Nanobody substitutions against a glutamine amidotransferase domain-containing protein

The target is a glutamine amidotransferase domain-containing protein from Methanomicrobiales.

Target sequence: MEQVLSERDCEYRIVRLYEGEVIPPVGTSPLIFLGGRMSVNDEREYPFLKGEKELIRRSIRAGAPVLGICLGAQLIASAFGQRVAPGIPERGWCGVDIIRNDLLPDCPDRLKVFHWHGETFDLPDGAELLAWGSEVPNQLYTLKTALGVQFHIEATPEIIETWTETLDENERERIRAGTPRYLDGSERFCREIVSLFLQGGA

Starting nanobody, numbered sequentially along the chain: EVQLLESGGGEVQPGGSLRLSCAASGFTISEYQMHWYRQAPGKQREWVSTIGKEDKTFYAESVKGRFTISRDNAKNTLYLQMSSLRAEDTAVYYCARKNEDTENELVWGQGTLVTVKP

The two are predicted to dock like this:
Amino acid sequence: MEQVLSERDCEYRIVRLYEGEVIPPVGTSPLIFLGGRMSVNDEREYPFLKGEKELIRRSIRAGAPVLGICLGAQLIASAFGQRVAPGIPERGWCGVDIIRNDLLPDCPDRLKVFHWHGETFDLPDGAELLAWGSEVPNQLYTLKTALGVQFHIEATPEIIETWTETLDENERERIRAGTPRYLDGSERFCREIVSLFLQGGA
Amino acid sequence: EVQLLESGGGEVQPGGSLRLSCAASGFTISEYQMHWYRQAPGKQREWVSTIGKEDKTFYAESVKGRFTISRDNAKNTLYLQMSSLRAEDTAVYYCARKNEDTENELVWGQGTLVTVKP
């Protein structure tokens, strides 16, 4: 993610809400909401989730570009009243079908991308689906100036090795074998998504 | 080698129906995602519908419930059944697929004109 932003000469600031940093004020600057180990439903344990959802709602209403990755995509859906709950888990390199080839012109019809989630979400009212999966349908969507992506476009070999440490040996080796096959396509797709995000979505 | 030929356009009254066809050659349509797009005079080309390899279908909100995408793999032909047509459906309709050989650019047919009279 940082590499792609640096390639575009984008300045960025990291805000670590789980460490007690202050939620940024509403503005028109682009915002990226990354993943995390909590559920969007854990507001009692993680009170900043309430403030995050309000920031998301107000930023989208103000026309700011918003990108939500994994937990961030679920936060957007939850901020607009949709259920986020346990579903079919996806862990590792899984296929998604790119439906809106006009909005994602440099993408093939199907990609293997890195997944790491156990919860799924319904699409918010007014959202448009851009990528679909046969087991988990809602993979990439737009809502006004926001993009929500269920998979990890930001995945690196280091992230993948760290996260897979908890898997059994067969699962871990399958993911390792896939990484040199699929990472380049995933990184190219990350660039497409960042471009679409900075343009304020569709 | 890849060719797409749309047909079935014409003039129709509001509320009427048309069935568009897209004859494909140079590839097997069941192996690809196939799309319908349209372009109204003076507008950008817009997505209408997609059918995936497993025949999963997707529709733009403006046509949902009125249009049906399908294909006949034996005839290598894509269809768009249009019903409850409105004036805003007036456009040139194109079928398309991605061309992996050209950095995933869409390959288009020449189009077929649908005119819904006011």
């Amino acid at each position: 993610m940082e590499q792609v932003l640096s390639e575009r000469d984008c300045e960025y600031r990291i805000v670590r809400l789980y460490e007690g940093e202050v939620i940024p004020p509403v503005g028109t600057s682009p915002l990226i909401f990354l993943g995390g180990r909590m559920s969007v439903n854990d507001e009692r344990e993680y009170p900043f989730l309430k403030g995050e959802k309000e920031l998301i709602r107000r930023s989208i209403r103000a026309g700011a570009p918003v990108l939500g990755i994994c937990l961030g995509a679920q936060l957007i859906a939850s901020a607009f009243g949709q259920r986020v709950a346990p579903g079919i888990p996806e862990r590792g390199w899984c296929g998604v079908d790119i439906i809106r080839n006009d909005l994602l012109p440099d993408c093939p019809d199907r990609l293997k991308v890195f997944h790491w989630h156990g919860e799924t979400f319904d699409l918010p009212d007014g959202a448009e689906l851009l990528a679909w999966g046969s087991e988990v349908p809602n993979q990439l969507y737009t809502l006004k100036t926001a993009l929500g992506v269920q998979f990890h476009i930001e995945a690196t070999p280091e992230i993948i090795e760290t996260w897979t440490e908890t898997l059994d040996e067969n699962e871990r080796e399958r993911i390792r074998a896939g990484t040199p096959r699929y990472l380049d396509g995933s990184e190219r797709f990350c660039r497409e998504i960042v471009s679409l995000f900075l343009q304020g979505g569709a | 080698e890849v060719q797409l030929l749309e047909s079935g356009g014409g003039e129709v009254q509001p509320g009427g129906s048309l069935r568009l066809s897209c004859a494909a050659s140079g590839f097997t349509i069941s192996e690809y995602q196939m799309h319908w797009y349209r372009q109204a005079p003076g507008k950008q080309r817009e997505w209408v519908s997609t059918i995936g390899k497993e025949d999963k279908t997707f529709y733009a909100e403006s046509v949902k419930g009125r249009f049906t995408i399908s294909r006949d793999n034996a005839k290598n032909t894509l269809y768009l059944q249009m019903s409850s047509l409105r004036a805003e459906d007036t456009a040139v309709y194109y079928c398309a697929r991605k061309n992996e050989d050209t950095e995933n650019e869409l390959v288009w047919g020449q189009g077929t004109l649908v005119t819904v009279k006011p």

All structures and outcomes here are computed, with each verdict resting on how a modelled interface scores and none on an experiment.

1. F58I, in the binder's CDR2, is inferior by the score to the starting nanobody, which remains the reference. F58 lies against target I99 and W132, whereas the variant cannot be placed on the target with confidence. Isoleucine is still hydrophobic, but it is shorter and branched, so it probably cannot cover those two side chains as a flat ring does.

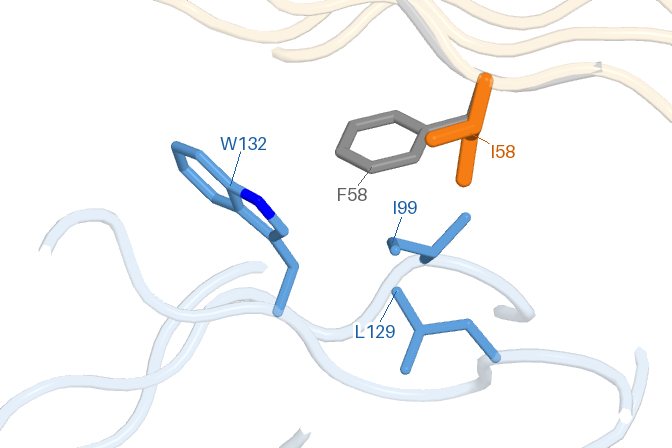
F58I laid onto the reference pose near target I99, L129 and W132, with the old side chain gray, the new one orange and target residues blue. Only one of the repeated predictions is pictured each time, with dashes for its possible hydrogen bonds; the discussion ignores those that don't recur across predictions.

2. Q33L in CDR1 and K98Y in CDR3 are together predicted to be damaging. In the reference, binder Q33 hydrogen-bonds to target D109 and the backbone of I98, while binder K98 bonds to the backbone of target L104, P105 and C107. Leucine has no polar side-chain group, and tyrosine cannot reproduce lysine's charged tip. Either loss could matter, and the model offers no reliable pose to separate them.

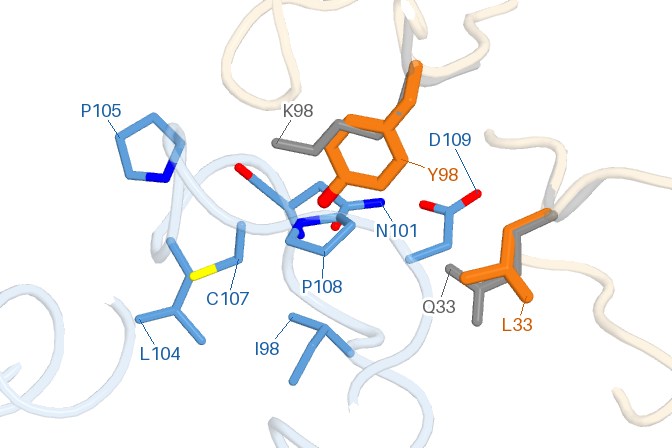
Q33L and K98Y superimposed on the reference pose, with target I98, N101, L104, P105, C107 and D109.

3. With Q33F, G52I and F58W, predicted affinity is lower. All three add bulk to the binder: a ring replaces the hydrogen-bonding Q33, a side chain appears at CDR2 position 52, which had no consistent contact, and a larger ring replaces the one against target I99 and W132. The binding geometry becomes uncertain, and no single substitution can be blamed.

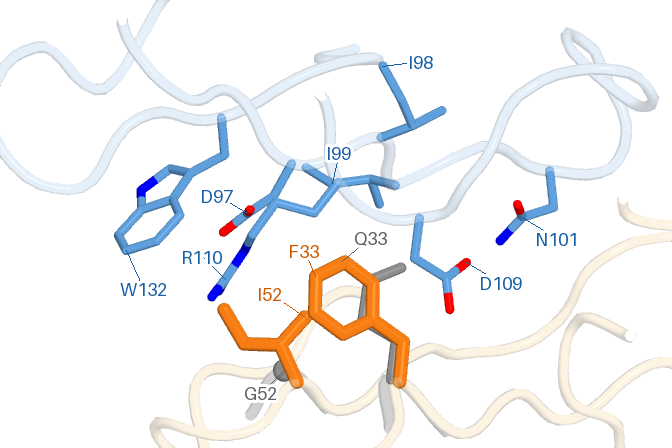
Q33F and G52I among target D97, I98, I99, D109, R110 and W132.

4. F58L is paired with K98E, and the modelled interaction gets weaker, leaving no dependable pose. Leucine gives up the aromatic face that meets target I99 and W132. Glutamate reverses the charge of a binder residue that sits beside target D109 and several backbone carbonyls. Repulsion there is plausible, although this pair does not isolate it.

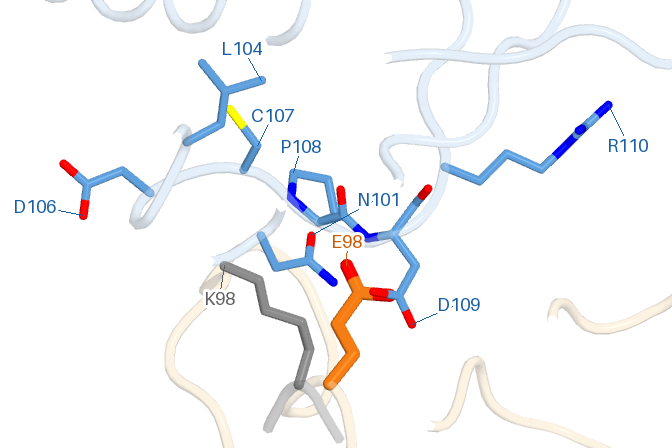
K98E overlaid on the reference pose beside target N101, L104, C107, P108 and D109.

5. The combination of F58W, N104S and L106K is predicted to be deleterious. Besides enlarging the ring at binder position 58, it alters two CDR3 residues: N104, which rests on target C107 and P108, and L106, which rests on target N101. Serine shortens the first and lysine adds a charge to the second. Without a trustworthy pose, the contacts cannot say which change is costly.

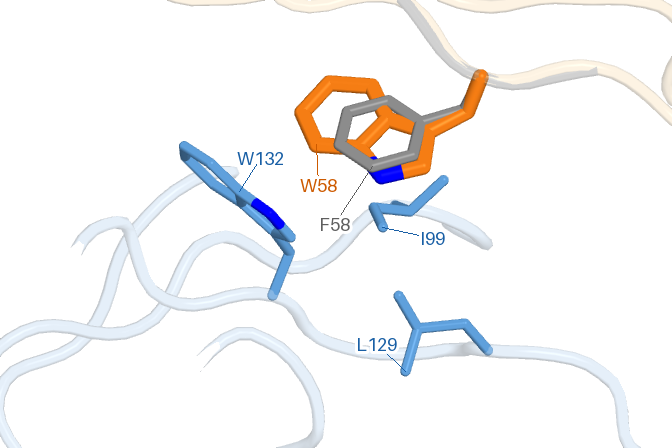
F58W placed on the reference pose next to target I99, L129 and W132.

6. L106F on its own lowers predicted affinity. The binder's leucine touches target N101, and with phenylalanine the model no longer settles on a clear binding mode. A rigid, wider ring may fit poorly against this small polar loop residue, which also makes a hydrogen bond with binder H35.

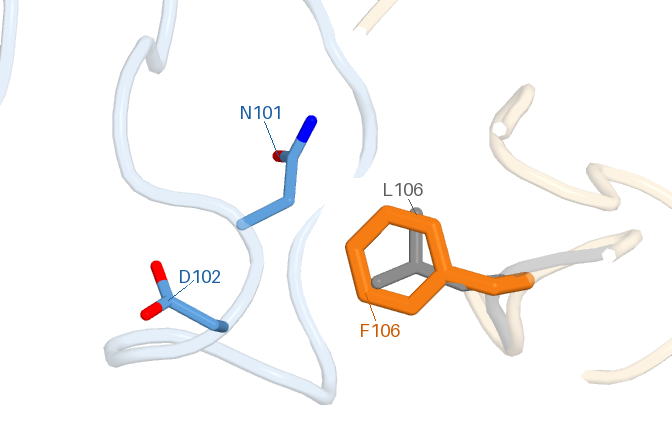
L106F laid over the reference pose, alongside target N101 and D102.

7. Q33F together with L106F is inferior by the score. The binder loses the amide that bonds to target I98 and D109, as well as the leucine against target N101, and its placement is unreliable. Since L106F is already unfavorable alone, this design says little about phenylalanine at position 33.

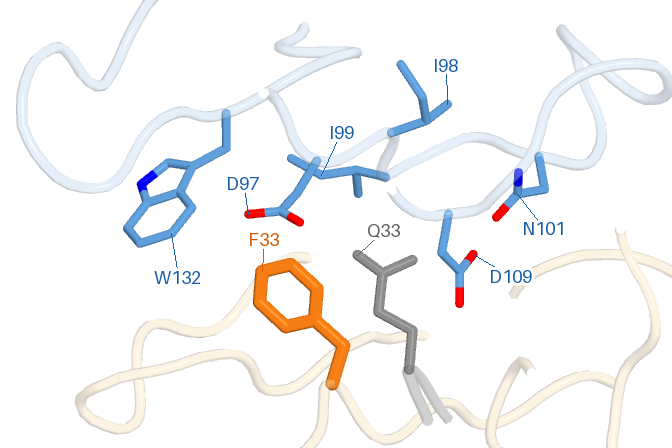
Q33F with target D97, I98, I99, N101, D109 and W132.

8. K98H is predicted to be damaging. The binder's lysine runs past target N101 and D109 and donates hydrogen bonds to the backbone of L104, P105 and C107. Histidine is shorter, stiffer and mostly uncharged, so it probably cannot reach and satisfy the same carbonyls. No convincing complex emerges for it.

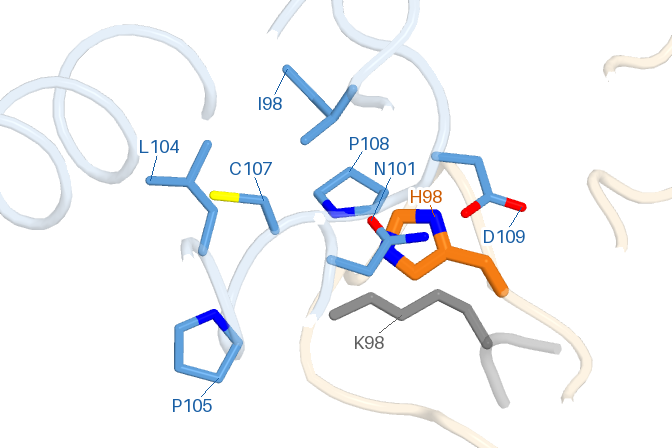
K98H set on the reference pose among target N101, L104, P105, C107, P108 and D109.

9. When Q33F, E100D and N104S are combined, the modelled interaction gets weaker, so the starting nanobody is still the reference. Binder E100, in CDR3, has no stable target contact, although shortening it could affect the loop's shape. The other substitutions remove the hydrogen bonds of Q33 and trim the side chain against target C107 and P108. The resulting pose is too uncertain to explain the loss.

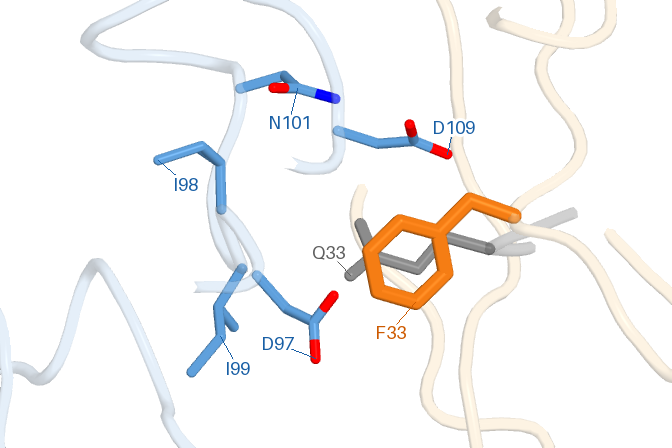
Q33F beside target D97, I98, I99, N101 and D109.

10. E103P, N104S and L106K, all in CDR3, are jointly predicted to be advantageous, and this design becomes the reference. Binder P103 only grazes target P105 and D106, as the glutamate did. Binder S104 brushes the same pair, giving up asparagine's packing on target C107 and P108, and K106 keeps the contact with target N101. Binder K98 now meets target P108 but loses its bond to the L104 backbone, and framework W47 loses contact with target I99.

These exchanges do not obviously explain the gain. Proline may stiffen the loop, and a more positive CDR3 may suit target D102, D106 and D109. N104S and L106K also appear in design 5, so their company matters: E103P may help here, F58W may hurt there, or both.

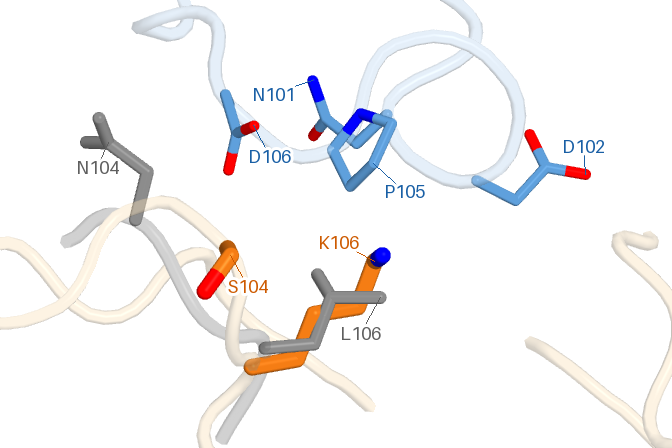
N104S and L106K near target N101, D102, P105 and D106, with the earlier binder laid onto the variant's pose.

11. With K98R, P103D and S104Y, predicted affinity is far lower than for the new reference, and no credible pose remains. Arginine retains the positive charge, but its broad, flat end may not fit where lysine bonds to the backbone of target P105 and C107. Aspartate restores a negative charge near target D106, and tyrosine adds bulk where serine made only light contact. Any of these could contribute.

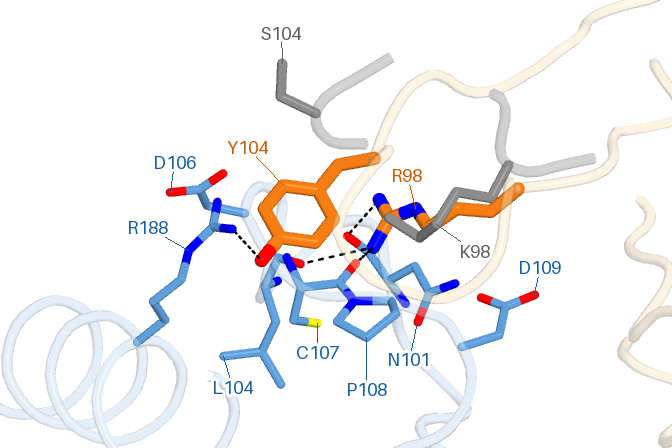
K98R and S104Y with target N101, L104, D106, C107, P108, D109 and R188.

12. K56N, in CDR2, is inferior by the score. Both the old and new side chains lie against target W132, and binder E54 even gains a contact with that ring, so the contacts do not account for the result. One possibility is that lysine's long, positively charged side chain suits an indole better than a short amide does.

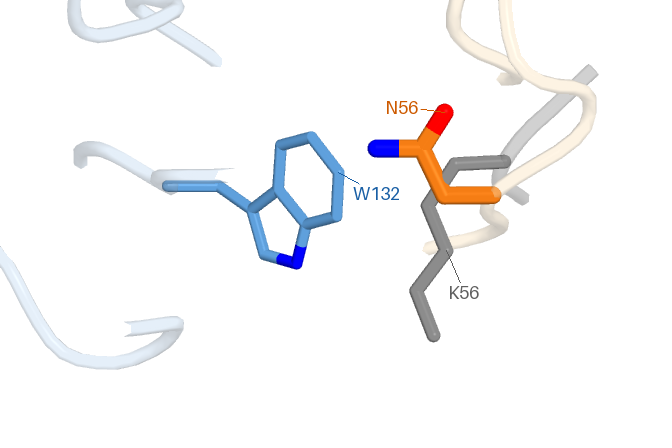
K56N next to target W132.

13. T50L and G52I go into CDR2, and the modelled interaction gets stronger, so both are carried into the reference. Binder L50 keeps threonine's contact with target I99 using a larger, wholly nonpolar side chain, while I52 reaches target W132 from a position that had no steady partner. Binder W47 regains target I99. Binder Q33 lets go of the target I98 backbone and bonds to D97 and the backbone of D109. Fuller burial of I99 and W132 is a reasonable explanation, but the credit belongs to the pair, and G52I was also part of the unfavorable design 3.

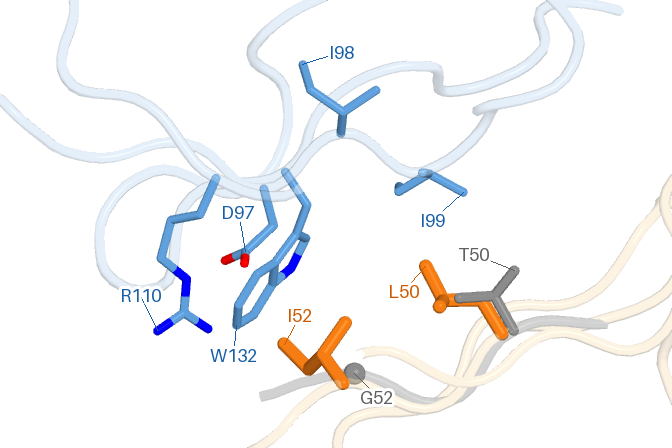
T50L and G52I with target D97, I98, I99, R110 and W132.

14. K98T is predicted to be severely deleterious, and the reference keeps its lysine. That side chain bonds to the backbone of target P105 and C107 and lies against P108 and D109; with threonine, the binder has no well-defined placement. As with histidine, the likely problem is the loss of both reach and a charged hydrogen-bond donor.

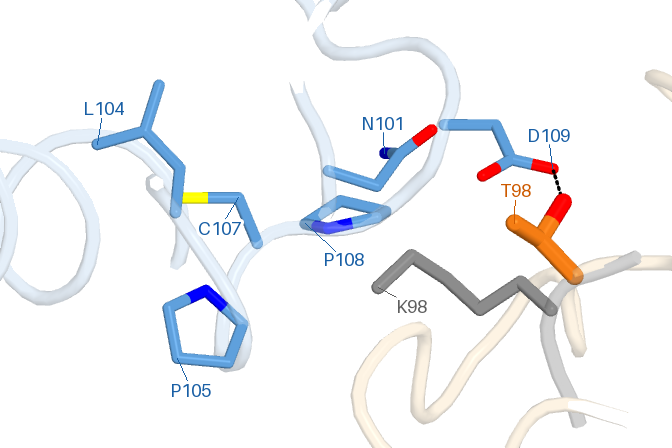
K98T among target N101, L104, P105, C107, P108 and D109.

15. Q33F alone is far superior by the score and joins the reference. Glutamine's hydrogen bonds to target D97 and the D109 backbone give way to a ring that lies against D97, D109 and R110. Binder W47 also gains a contact with target D102, while binder E54 comes close to the similarly charged target D97. Charged residues have carbon-rich stems, and broad packing on those may outweigh the lost bonds. Designs 3, 7 and 9 also contain Q33F, so either their other substitutions mask its benefit or the ring needs the CDR2 and CDR3 changes made since.

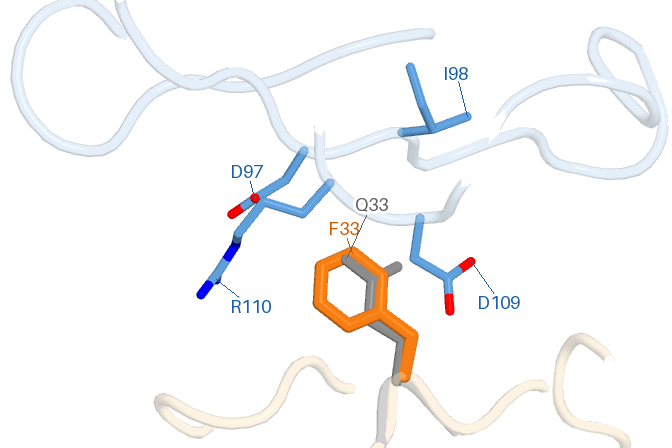
Q33F alongside target D97, I98, D109 and R110.

The best design overall carries Q33F, T50L, G52I, E103P, N104S and L106K. Its interface is modelled with confidence, and its predicted affinity is far higher than that of the starting nanobody.

Final sequence: EVQLLESGGGEVQPGGSLRLSCAASGFTISEYFMHWYRQAPGKQREWVSLIIKEDKTFYAESVKGRFTISRDNAKNTLYLQMSSLRAEDTAVYYCARKNEDTPSEKVWGQGTLVTVKP

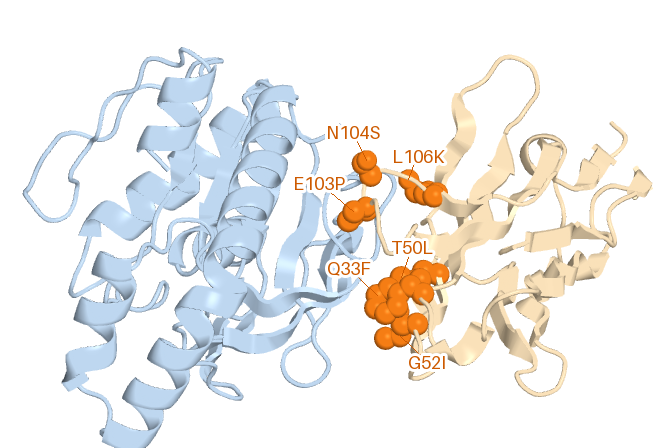
The whole final complex, with the target pale blue, the binder pale orange and side chains that differ from the start as orange spheres.

For this target, the predictions favor a lysine at binder position 98, reaching the backbone of the target loop at P105 and C107. Polar partners line the neighboring part of that loop: binder H35, Y37 and K106 hydrogen-bond to target N101 or D102. Proline, serine and lysine at binder positions 103, 104 and 106 are favored as a set.

They also favor hydrophobic cover for target I99 and W132, supplied by binder W47, L50, I52 and F58, with K56 alongside the tryptophan. In that setting, phenylalanine is preferred at binder position 33, against target D97, D109 and R110. Nearby, binder E54 forms a salt bridge with target R110, although two like-charge pairs remain: binder K53 with target R110, and binder E54 with target D97.

The clearest things to avoid in the binder, according to the predictions, are histidine or threonine at 98, isoleucine at 58, asparagine at 56 and phenylalanine at 106, each unfavorable alone. Other replacements for K98 and F58 appear only in combinations, but every design that changes either residue is predicted to bind less well.